# Reading a Minibinder's Interface with a SpoVT-AbrB Protein

The target is a bacterial SpoVT-AbrB domain-containing protein.

Target sequence: MSNGAHIGLFTGIHHGKLDEKNRVTIPAAWRFEGGGETSFLAMFHPALGSIVVFPPAMVRRIFDAATQVTVSDPDKMDALRLLGENSVEVACDKAGRITLNEHVVGQAALGRDIVFRGGFTTFQITSVNPPAVDRDSARTLVILRALKELGI

Starting binder sequence: MSPEERERRRQEVIALLRAYGREYRALQREYRAARARGEEGAAERRRIEREMERLADEVFDAQMAYPDPEEYQIILEAVAAE

Folding the sequences together gives this model.
Amino acid sequence: MSNGAHIGLFTGIHHGKLDEKNRVTIPAAWRFEGGGETSFLAMFHPALGSIVVFPPAMVRRIFDAATQVTVSDPDKMDALRLLGENSVEVACDKAGRITLNEHVVGQAALGRDIVFRGGFTTFQITSVNPPAVDRDSARTLVILRALKELGI
Amino acid sequence: MSPEERERRRQEVIALLRAYGREYRALQREYRAARARGEEGAAERRRIEREMERLADEVFDAQMAYPDPEEYQIILEAVAAE
């Protein structure tokens, strides 16, 4: 990882806006004071109905865990594959804005008004009125099982 | 897991997260002081960054070890809202 300084402490609930270019501004309290440009990993979490955002330190931890996986651990291998397929790297500019891709915005049904929810080492982005999640769909159940295998 | 063991693990996670918050904020203050020293503080800033990474690793390891990831997320959000 090119910048471990963006580990962060993400507490509280903050309101924000999604602009027409799918950018959101990370709350000022959550931006590491010494940081420049950095990258996060974002994915839709179907059990939470939200976009979970992993800062560089958490991405490094996930990568380190992945490099210890063997072909004899198929559940963990499937989970890493699903994480890779369902996540997107998002750049954070000097103004603290991240650009979400259209896919995750659609999955979380984000409108113009959004909510940031702190998770200490990660944070979530949700619609102010998130849709009910379909926990019973086959794809949702597979993704939930994979995330459980990774402790997410 | 017994209800007693689950409650013990829950309380351990809560304590861990609260300690992380306190330690991280202390490291932020140290980082700001080192940043104010410019180039003379560069080595201290790198040391603080590594310590912040170590703290995050500890929380992530606890998350990976927790039996119920949905419950862990609820705990995280509750402590984060304090």

The structures and binding outcomes here are all computed predictions, with no measurements behind them.

## Helix 1

Q: Binder Arg32 forms a salt bridge with target Glu33. With histidine in its place, would the binder hold on more firmly?

A: No, it is predicted to hold about as firmly as before. His32 touches target Met1 instead, so the bridge seems dispensable. The starting binder remains the best design so far, on which the next variant builds.

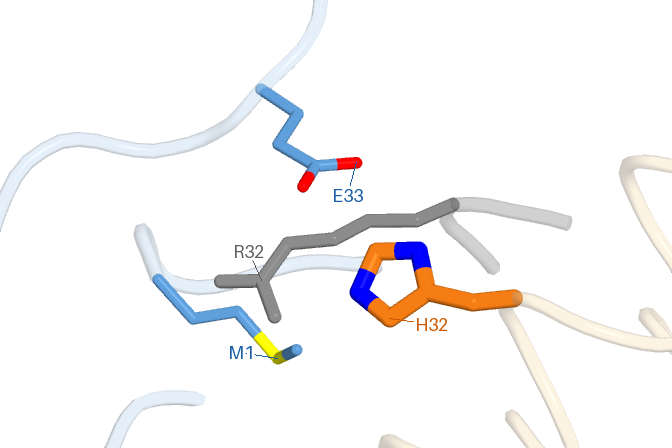
Histidine (orange) in place of binder Arg32 (gray), with target Met1 and Glu33 (blue). Here and below, any dashes link polar atoms that lie close in one sampled model; the text follows the consensus of the predictions, so the two can differ.

Q: Binder Gly21 grazes target Leu9, and binder Arg35 grazes target Glu33 and Gly34. Do alanine in place of Gly21 and lysine in place of Arg35 improve binding?

A: No, the pair is predicted to be roughly neutral and is dropped. Ala21 meets target Leu9 and Phe120 while Lys35 stays peripheral. Packing lost around target Phe32 and Glu33 may offset any gain.

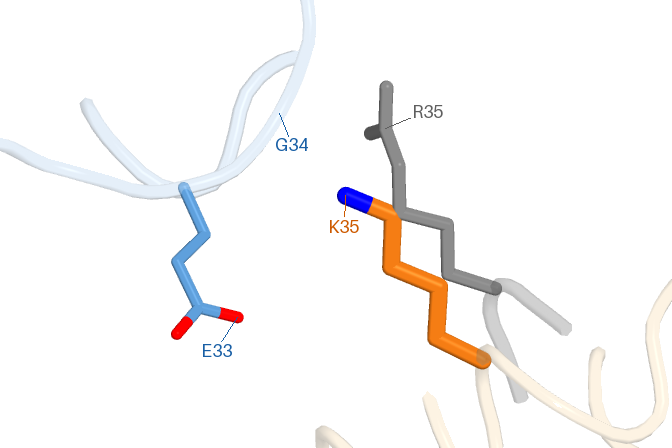
Lysine in place of binder Arg35, with target Glu33 and Gly34.

Q: Binder Tyr20 hydrogen-bonds to the target's Gly8 backbone and rests against its Leu9, Phe120 and Thr121. Should we worry about valine in its place?

A: No, predicted binding improves greatly, making this the best design so far. Val20 keeps only the Phe120 contact, but binder Tyr24 gains a hydrogen bond to the target's Leu9 backbone, and binder Val59 reaches Phe120. A compact side chain probably lets its neighbours settle better.

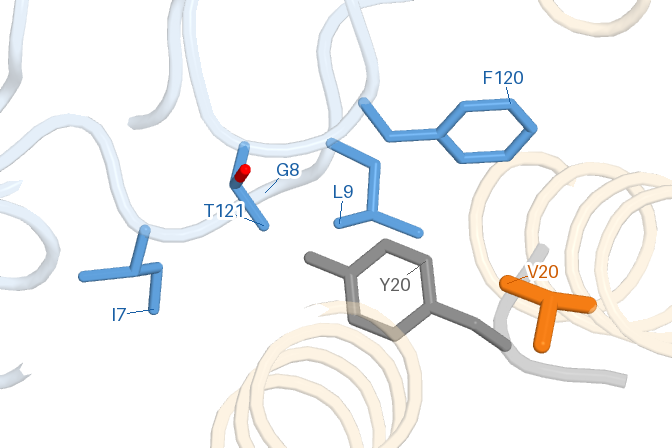
Valine in place of binder Tyr20, with target Gly8, Leu9, Phe120 and Thr121.

## Helix 2 and the start of helix 3

Q: Binder Asp57 forms a salt bridge with target Arg61. Is glutamate in its place worthwhile?

A: Probably not; binding is predicted to fall sharply. Glu57 keeps the bridge and adds packing against Arg61, but contacts with target Ile7 and Gly119 are lost elsewhere. The extra length may nudge the helices out of position.

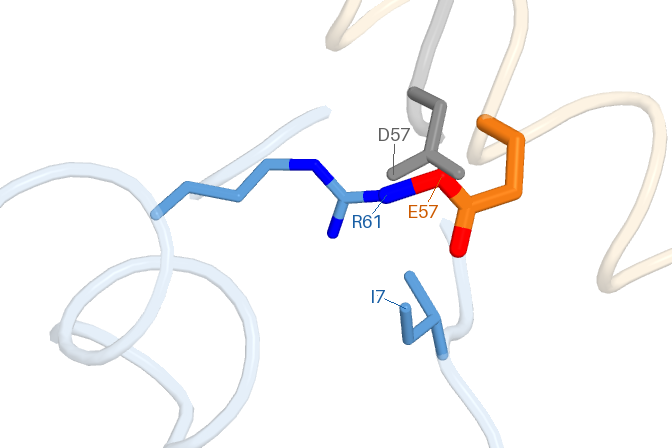
Glutamate in place of binder Asp57, with target Ile7 and Arg61.

Q: Binder Phe60 lies against Met58, Arg61, Ile62 and Ala65 on a target helix. With valine in its place, would the binder lose grip?

A: Yes, its modelled grip loosens greatly. Val60 reaches only target Arg61 and Thr121, and binder Asp57 loses its salt bridge. Valine seems too small for the surface the ring covers.

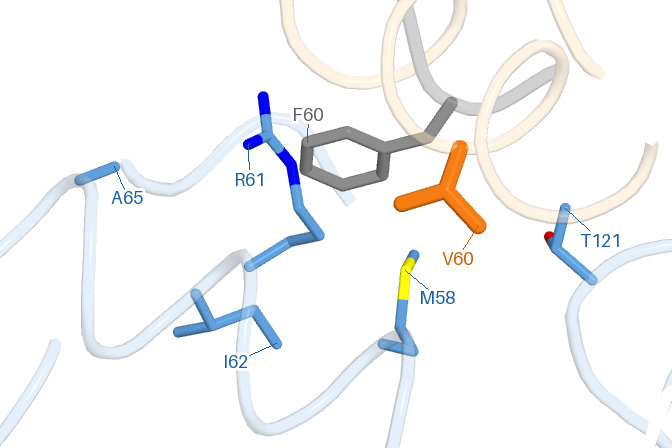
Valine in place of binder Phe60, with target Met58, Arg61, Ile62, Ala65 and Thr121.

Q: Binder Met64 rests on target Gly151. Does valine in its place make the binder less sticky?

A: Yes, it is predicted to be far less sticky. Val64 merely brushes target Arg61, and binder Phe60 loses target Ile62 and Ala65. Valine's short reach and modest helix preference may both contribute.

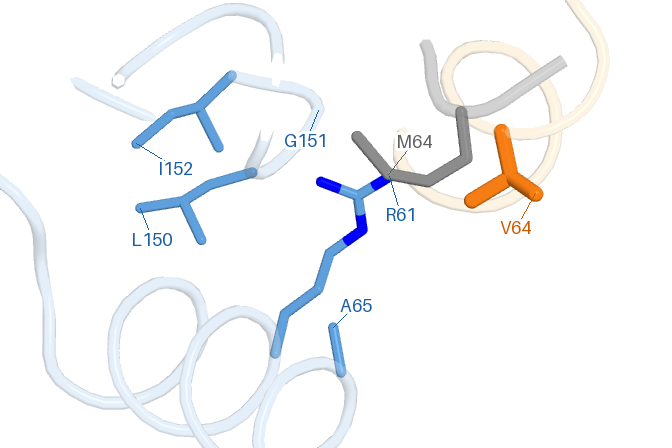
Valine in place of binder Met64, with target Arg61, Ala65 and Gly151.

Q: Binder Glu70, on helix 3, forms a salt bridge with target Arg135. Would aspartate in its place hold the target more firmly?

A: No, the computed hold is much weaker. Asp70 pairs with target Lys148 instead, and binder Leu76 loses target Gly119. Keeping the charge is apparently not enough when the partner changes.

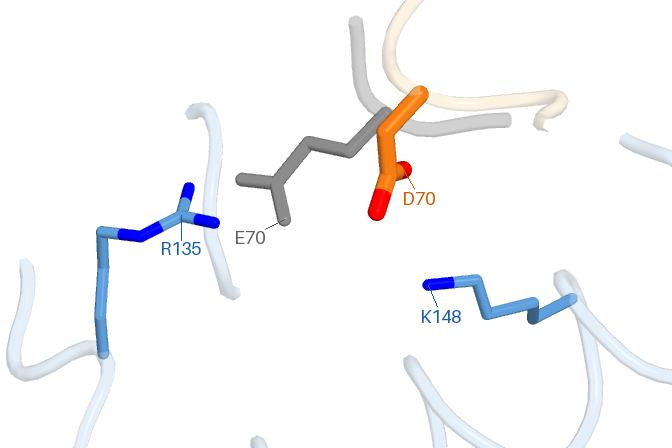
Aspartate in place of binder Glu70, with target Arg135 and Lys148.

## Around the target's Phe120 loop

Q: Binder Val59, on helix 2, sits against target Phe120 and Thr121. Does methionine in its place improve binding?

A: No, it makes predicted binding much worse. Met59 keeps Phe120 but loses Thr121, and binder Leu76 leaves target Gly119. A short, branched side chain probably fits this loop better.

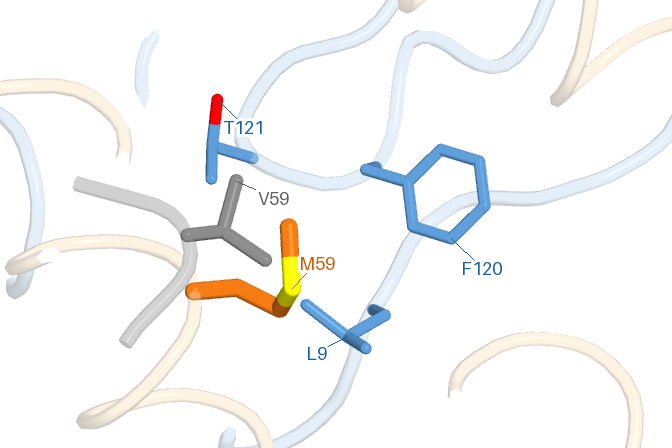
Methionine in place of binder Val59, with target Leu9, Phe120 and Thr121.

Q: Binder Val20 contacts target Phe120, and binder Glu53 skims target Ile7 and Arg61. Should we worry about threonine in place of Val20 with leucine in place of Glu53?

A: Yes, binding is predicted to worsen greatly. Thr20 only grazes target Leu9, Leu53 finds no lasting partner, and the binder shifts, its Phe60 losing target Ile62 and Ala65. Threonine's hydroxyl may suit a greasy site poorly, but neither mutation can be blamed alone.

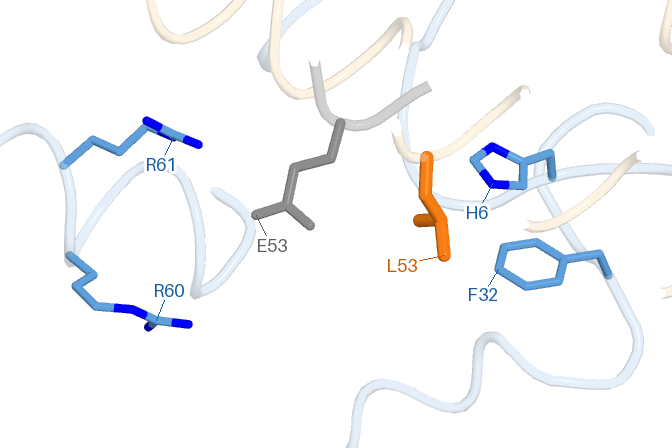
Leucine in place of binder Glu53, with target His6, Phe32, Arg60 and Arg61.

Q: Is methionine worthwhile in place of binder Val20, which leans on target Phe120?

A: Probably not; a steep fall in binding is predicted. Met20 makes no stable contact with the target, suggesting that hydrophobicity helps here only with a suitable shape.

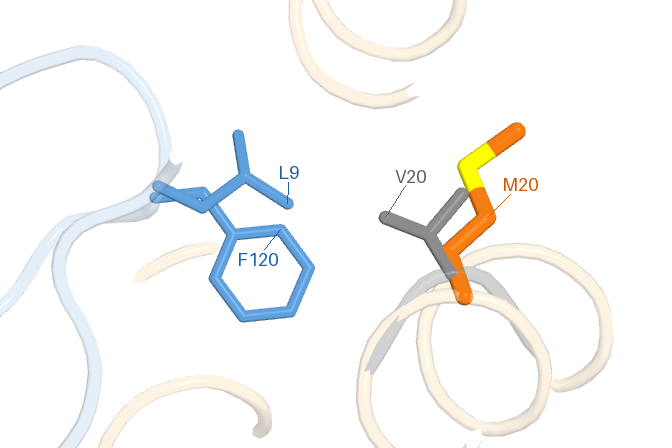
Methionine in place of binder Val20, with target Leu9 and Phe120.

## Facing the target's C-terminal region

Q: Binder Met64 touches target Gly151. With tryptophan in its place, would the binder lose grip?

A: Yes, its grip is expected to loosen greatly. Trp64 spreads over target Ala65, Leu150 and Gly151, but binder Pro69 loses Gly151 and binder Ala80 loses target Phe120. The bulky ring may win its contacts by displacing others.

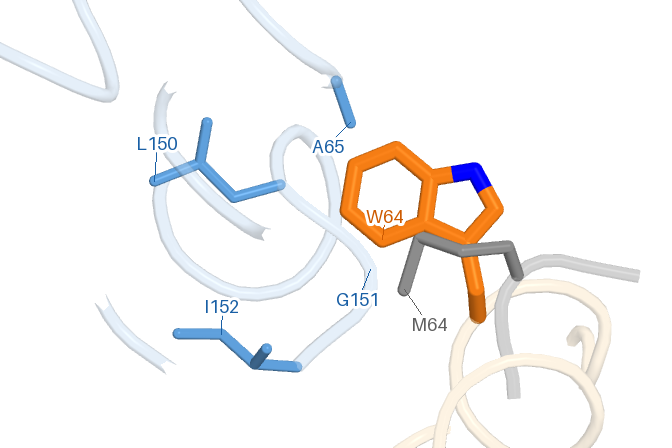
Tryptophan in place of binder Met64, with target Ala65, Leu150 and Gly151.

Q: Binder Gln63 touches target Ile152, and binder Glu70 pairs with target Arg135. With tyrosine in place of Gln63 and lysine in place of Glu70, is the binder less sticky?

A: Yes, predicted stickiness drops sharply. The binder cannot be placed reliably on the target, so there are no contacts to explain the loss.

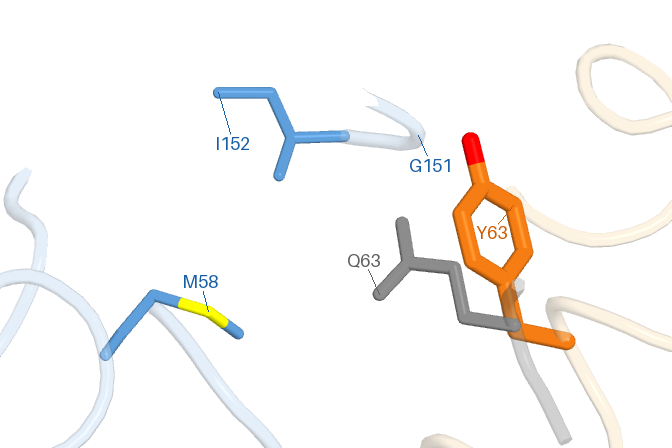
Tyrosine in place of binder Gln63, with target Met58, Gly151 and Ile152.

Q: With only lysine in place of binder Glu70, the partner of target Arg135, would the binder hold more firmly?

A: No, it is predicted to hold far less firmly. Lys70 brings a positive charge close to Arg135, which likely repels it. This mutation is damaging by itself, leaving the role of binder Tyr63 in the previous variant unresolved.

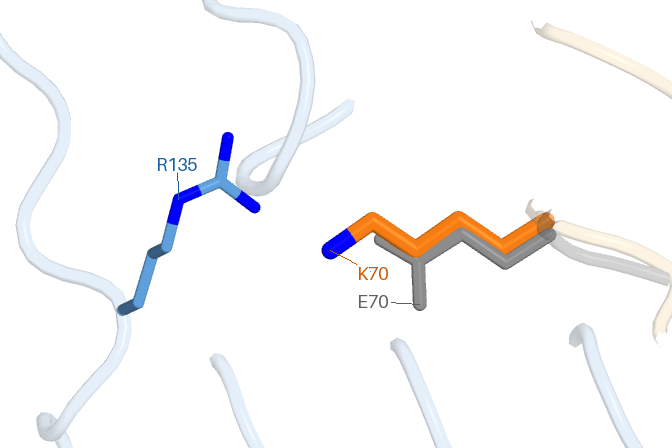
Lysine in place of binder Glu70, with target Arg135.

Q: Binder Pro69, early in helix 3, nestles against target Lys148, Gly151 and Ile152. Does glutamate in its place improve binding?

A: No, modelled binding is much worse. Glu69 retains only Lys148, without forming a salt bridge. Proline's rigid ring probably supplies a fit that a flexible, charged side chain cannot.

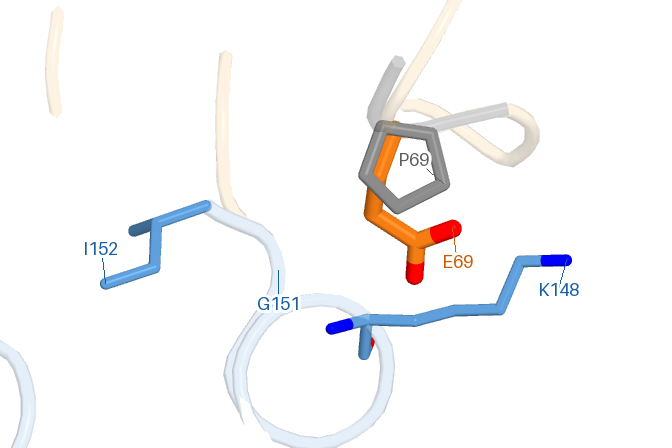
Glutamate in place of binder Pro69, with target Lys148, Gly151 and Ile152.

## Along helices 1 and 2

Q: Binder Ala56, on helix 2, only just reaches target Leu9, Arg61 and Thr121. Should we worry about phenylalanine in its place?

A: No, it is predicted to enhance binding, and it joins Val20 in the best design so far. Phe56 contacts target Leu9, Pro55, Ala57, Met58, Arg61 and Thr121, while binder Glu53 gains a salt bridge with Arg61. The ring seems to fill a largely nonpolar hollow between the target's helix and loops.

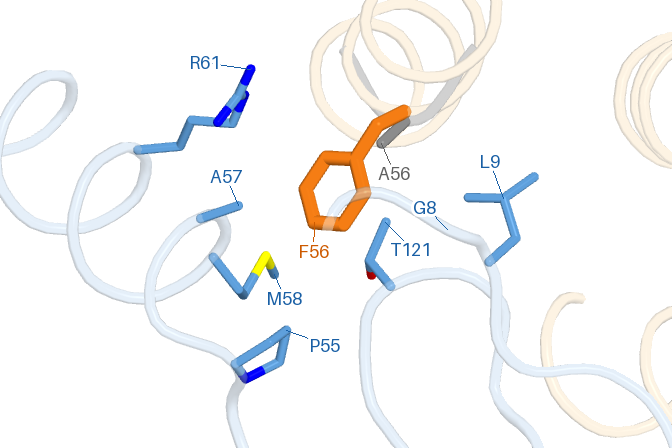
Phenylalanine in place of binder Ala56, with target Leu9, Pro55, Ala57, Met58, Arg61 and Thr121.

Q: Binder Ile14 and Glu58 have no regular contact with the target. Are leucine in place of Ile14 and alanine in place of Glu58 worthwhile?

A: Not for binding; little change is expected, and neither is kept. The new side chains also make no lasting contact, which probably explains the indifference.

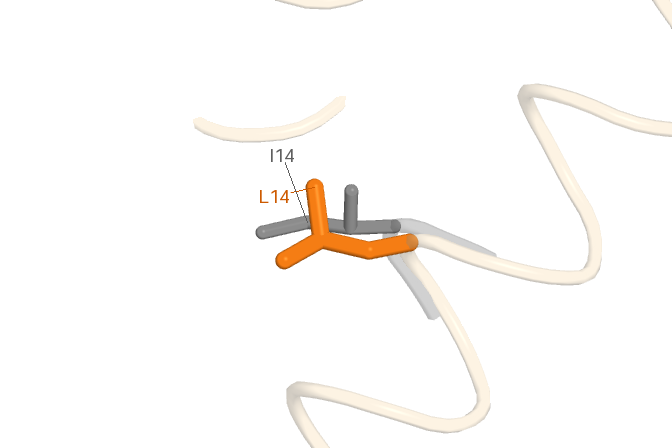
Leucine in place of binder Ile14, with no target residue near enough to show.

## Helix 3 and the Phe120 loop

Q: Binder Glu70 pairs with target Arg135, and binder Glu77 hydrogen-bonds to target Gln124. With valine in place of each, would the binder lose grip?

A: No, its predicted grip tightens, and both mutations enter the best design so far. Val70 rests on target Ala47, Val77 on target Arg117, and binder Gln73 reaches target Leu48. New packing may outweigh the lost polar bonds, though neither valine can be credited alone. The Arg135 bridge appears dispensable in this setting.

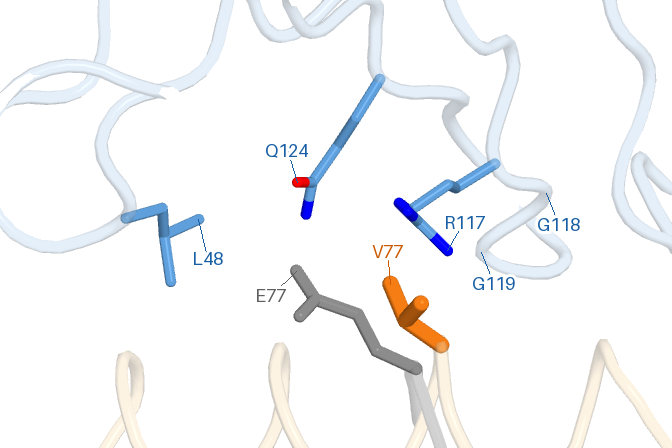
Valine in place of binder Glu77, with target Leu48, Arg117 and Gln124.

Q: Binder Val79 touches target Phe120. Does methionine in its place make the binder less sticky?

A: No, it is computed to be about equally sticky, so valine stays. Met79 keeps the Phe120 contact, suggesting room for either nonpolar side chain.

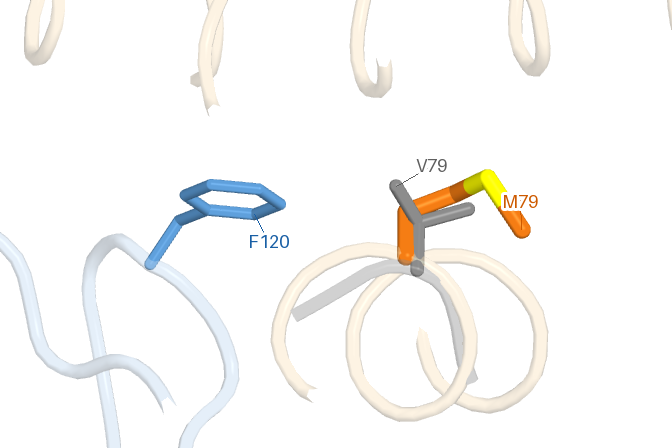
Methionine in place of binder Val79, with target Phe120.

Q: Binder Val20 meets target Phe120 from helix 1. Would arginine in its place hold the target more firmly?

A: No, the predicted hold is weaker. Arg20 finds no consistent target partner, probably because a long, charged side chain suits this compact, nonpolar site poorly.

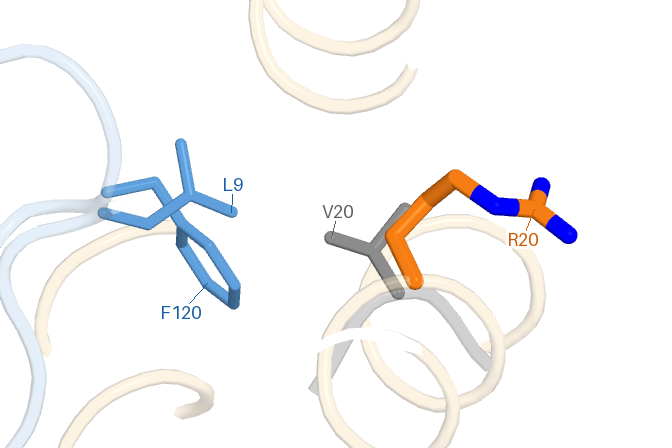
Arginine in place of binder Val20, with target Leu9 and Phe120.

## The whole interface

The best design overall carries valine in place of Tyr20, Glu70 and Glu77, and phenylalanine in place of Ala56. It is predicted to bind far better than the starting binder, with a confidently modelled interface.

Final sequence: MSPEERERRRQEVIALLRAVGREYRALQREYRAARARGEEGAAERRRIEREMERLFDEVFDAQMAYPDPVEYQIILVAVAAE

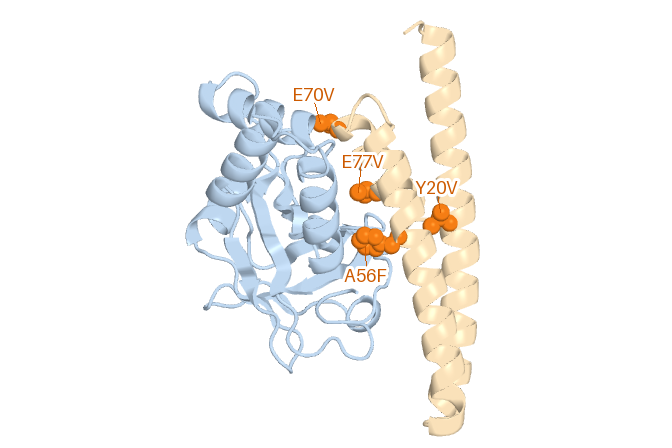
The final complex, with the target pale blue, the binder pale orange and side chains that differ from the start as orange spheres.

What does this target want from a binder? The predictions favor nonpolar side chains sized to each site. Against the target helix bearing Met58 and Arg61, that means aromatic rings at binder positions 56 and 60. Against target Phe120, it means compact valines at binder positions 20 and 59, while position 79 accepts valine or methionine. Binder Met64 and Pro69 suit the target's C-terminus, and binder Val70 and Val77 are favored as a pair. The favored design also keeps polar links from binder Tyr24 to the target's Leu9 backbone and from binder Asp57 to target Arg61.

On the binder, the predictions argue against long or bulky residues at 20, lengthening Asp57 or Val59, shrinking Phe60, valine or tryptophan at 64, glutamate at 69, and aspartate or lysine at 70. They favor added bulk where a hollow appears ready to receive it, as at position 56.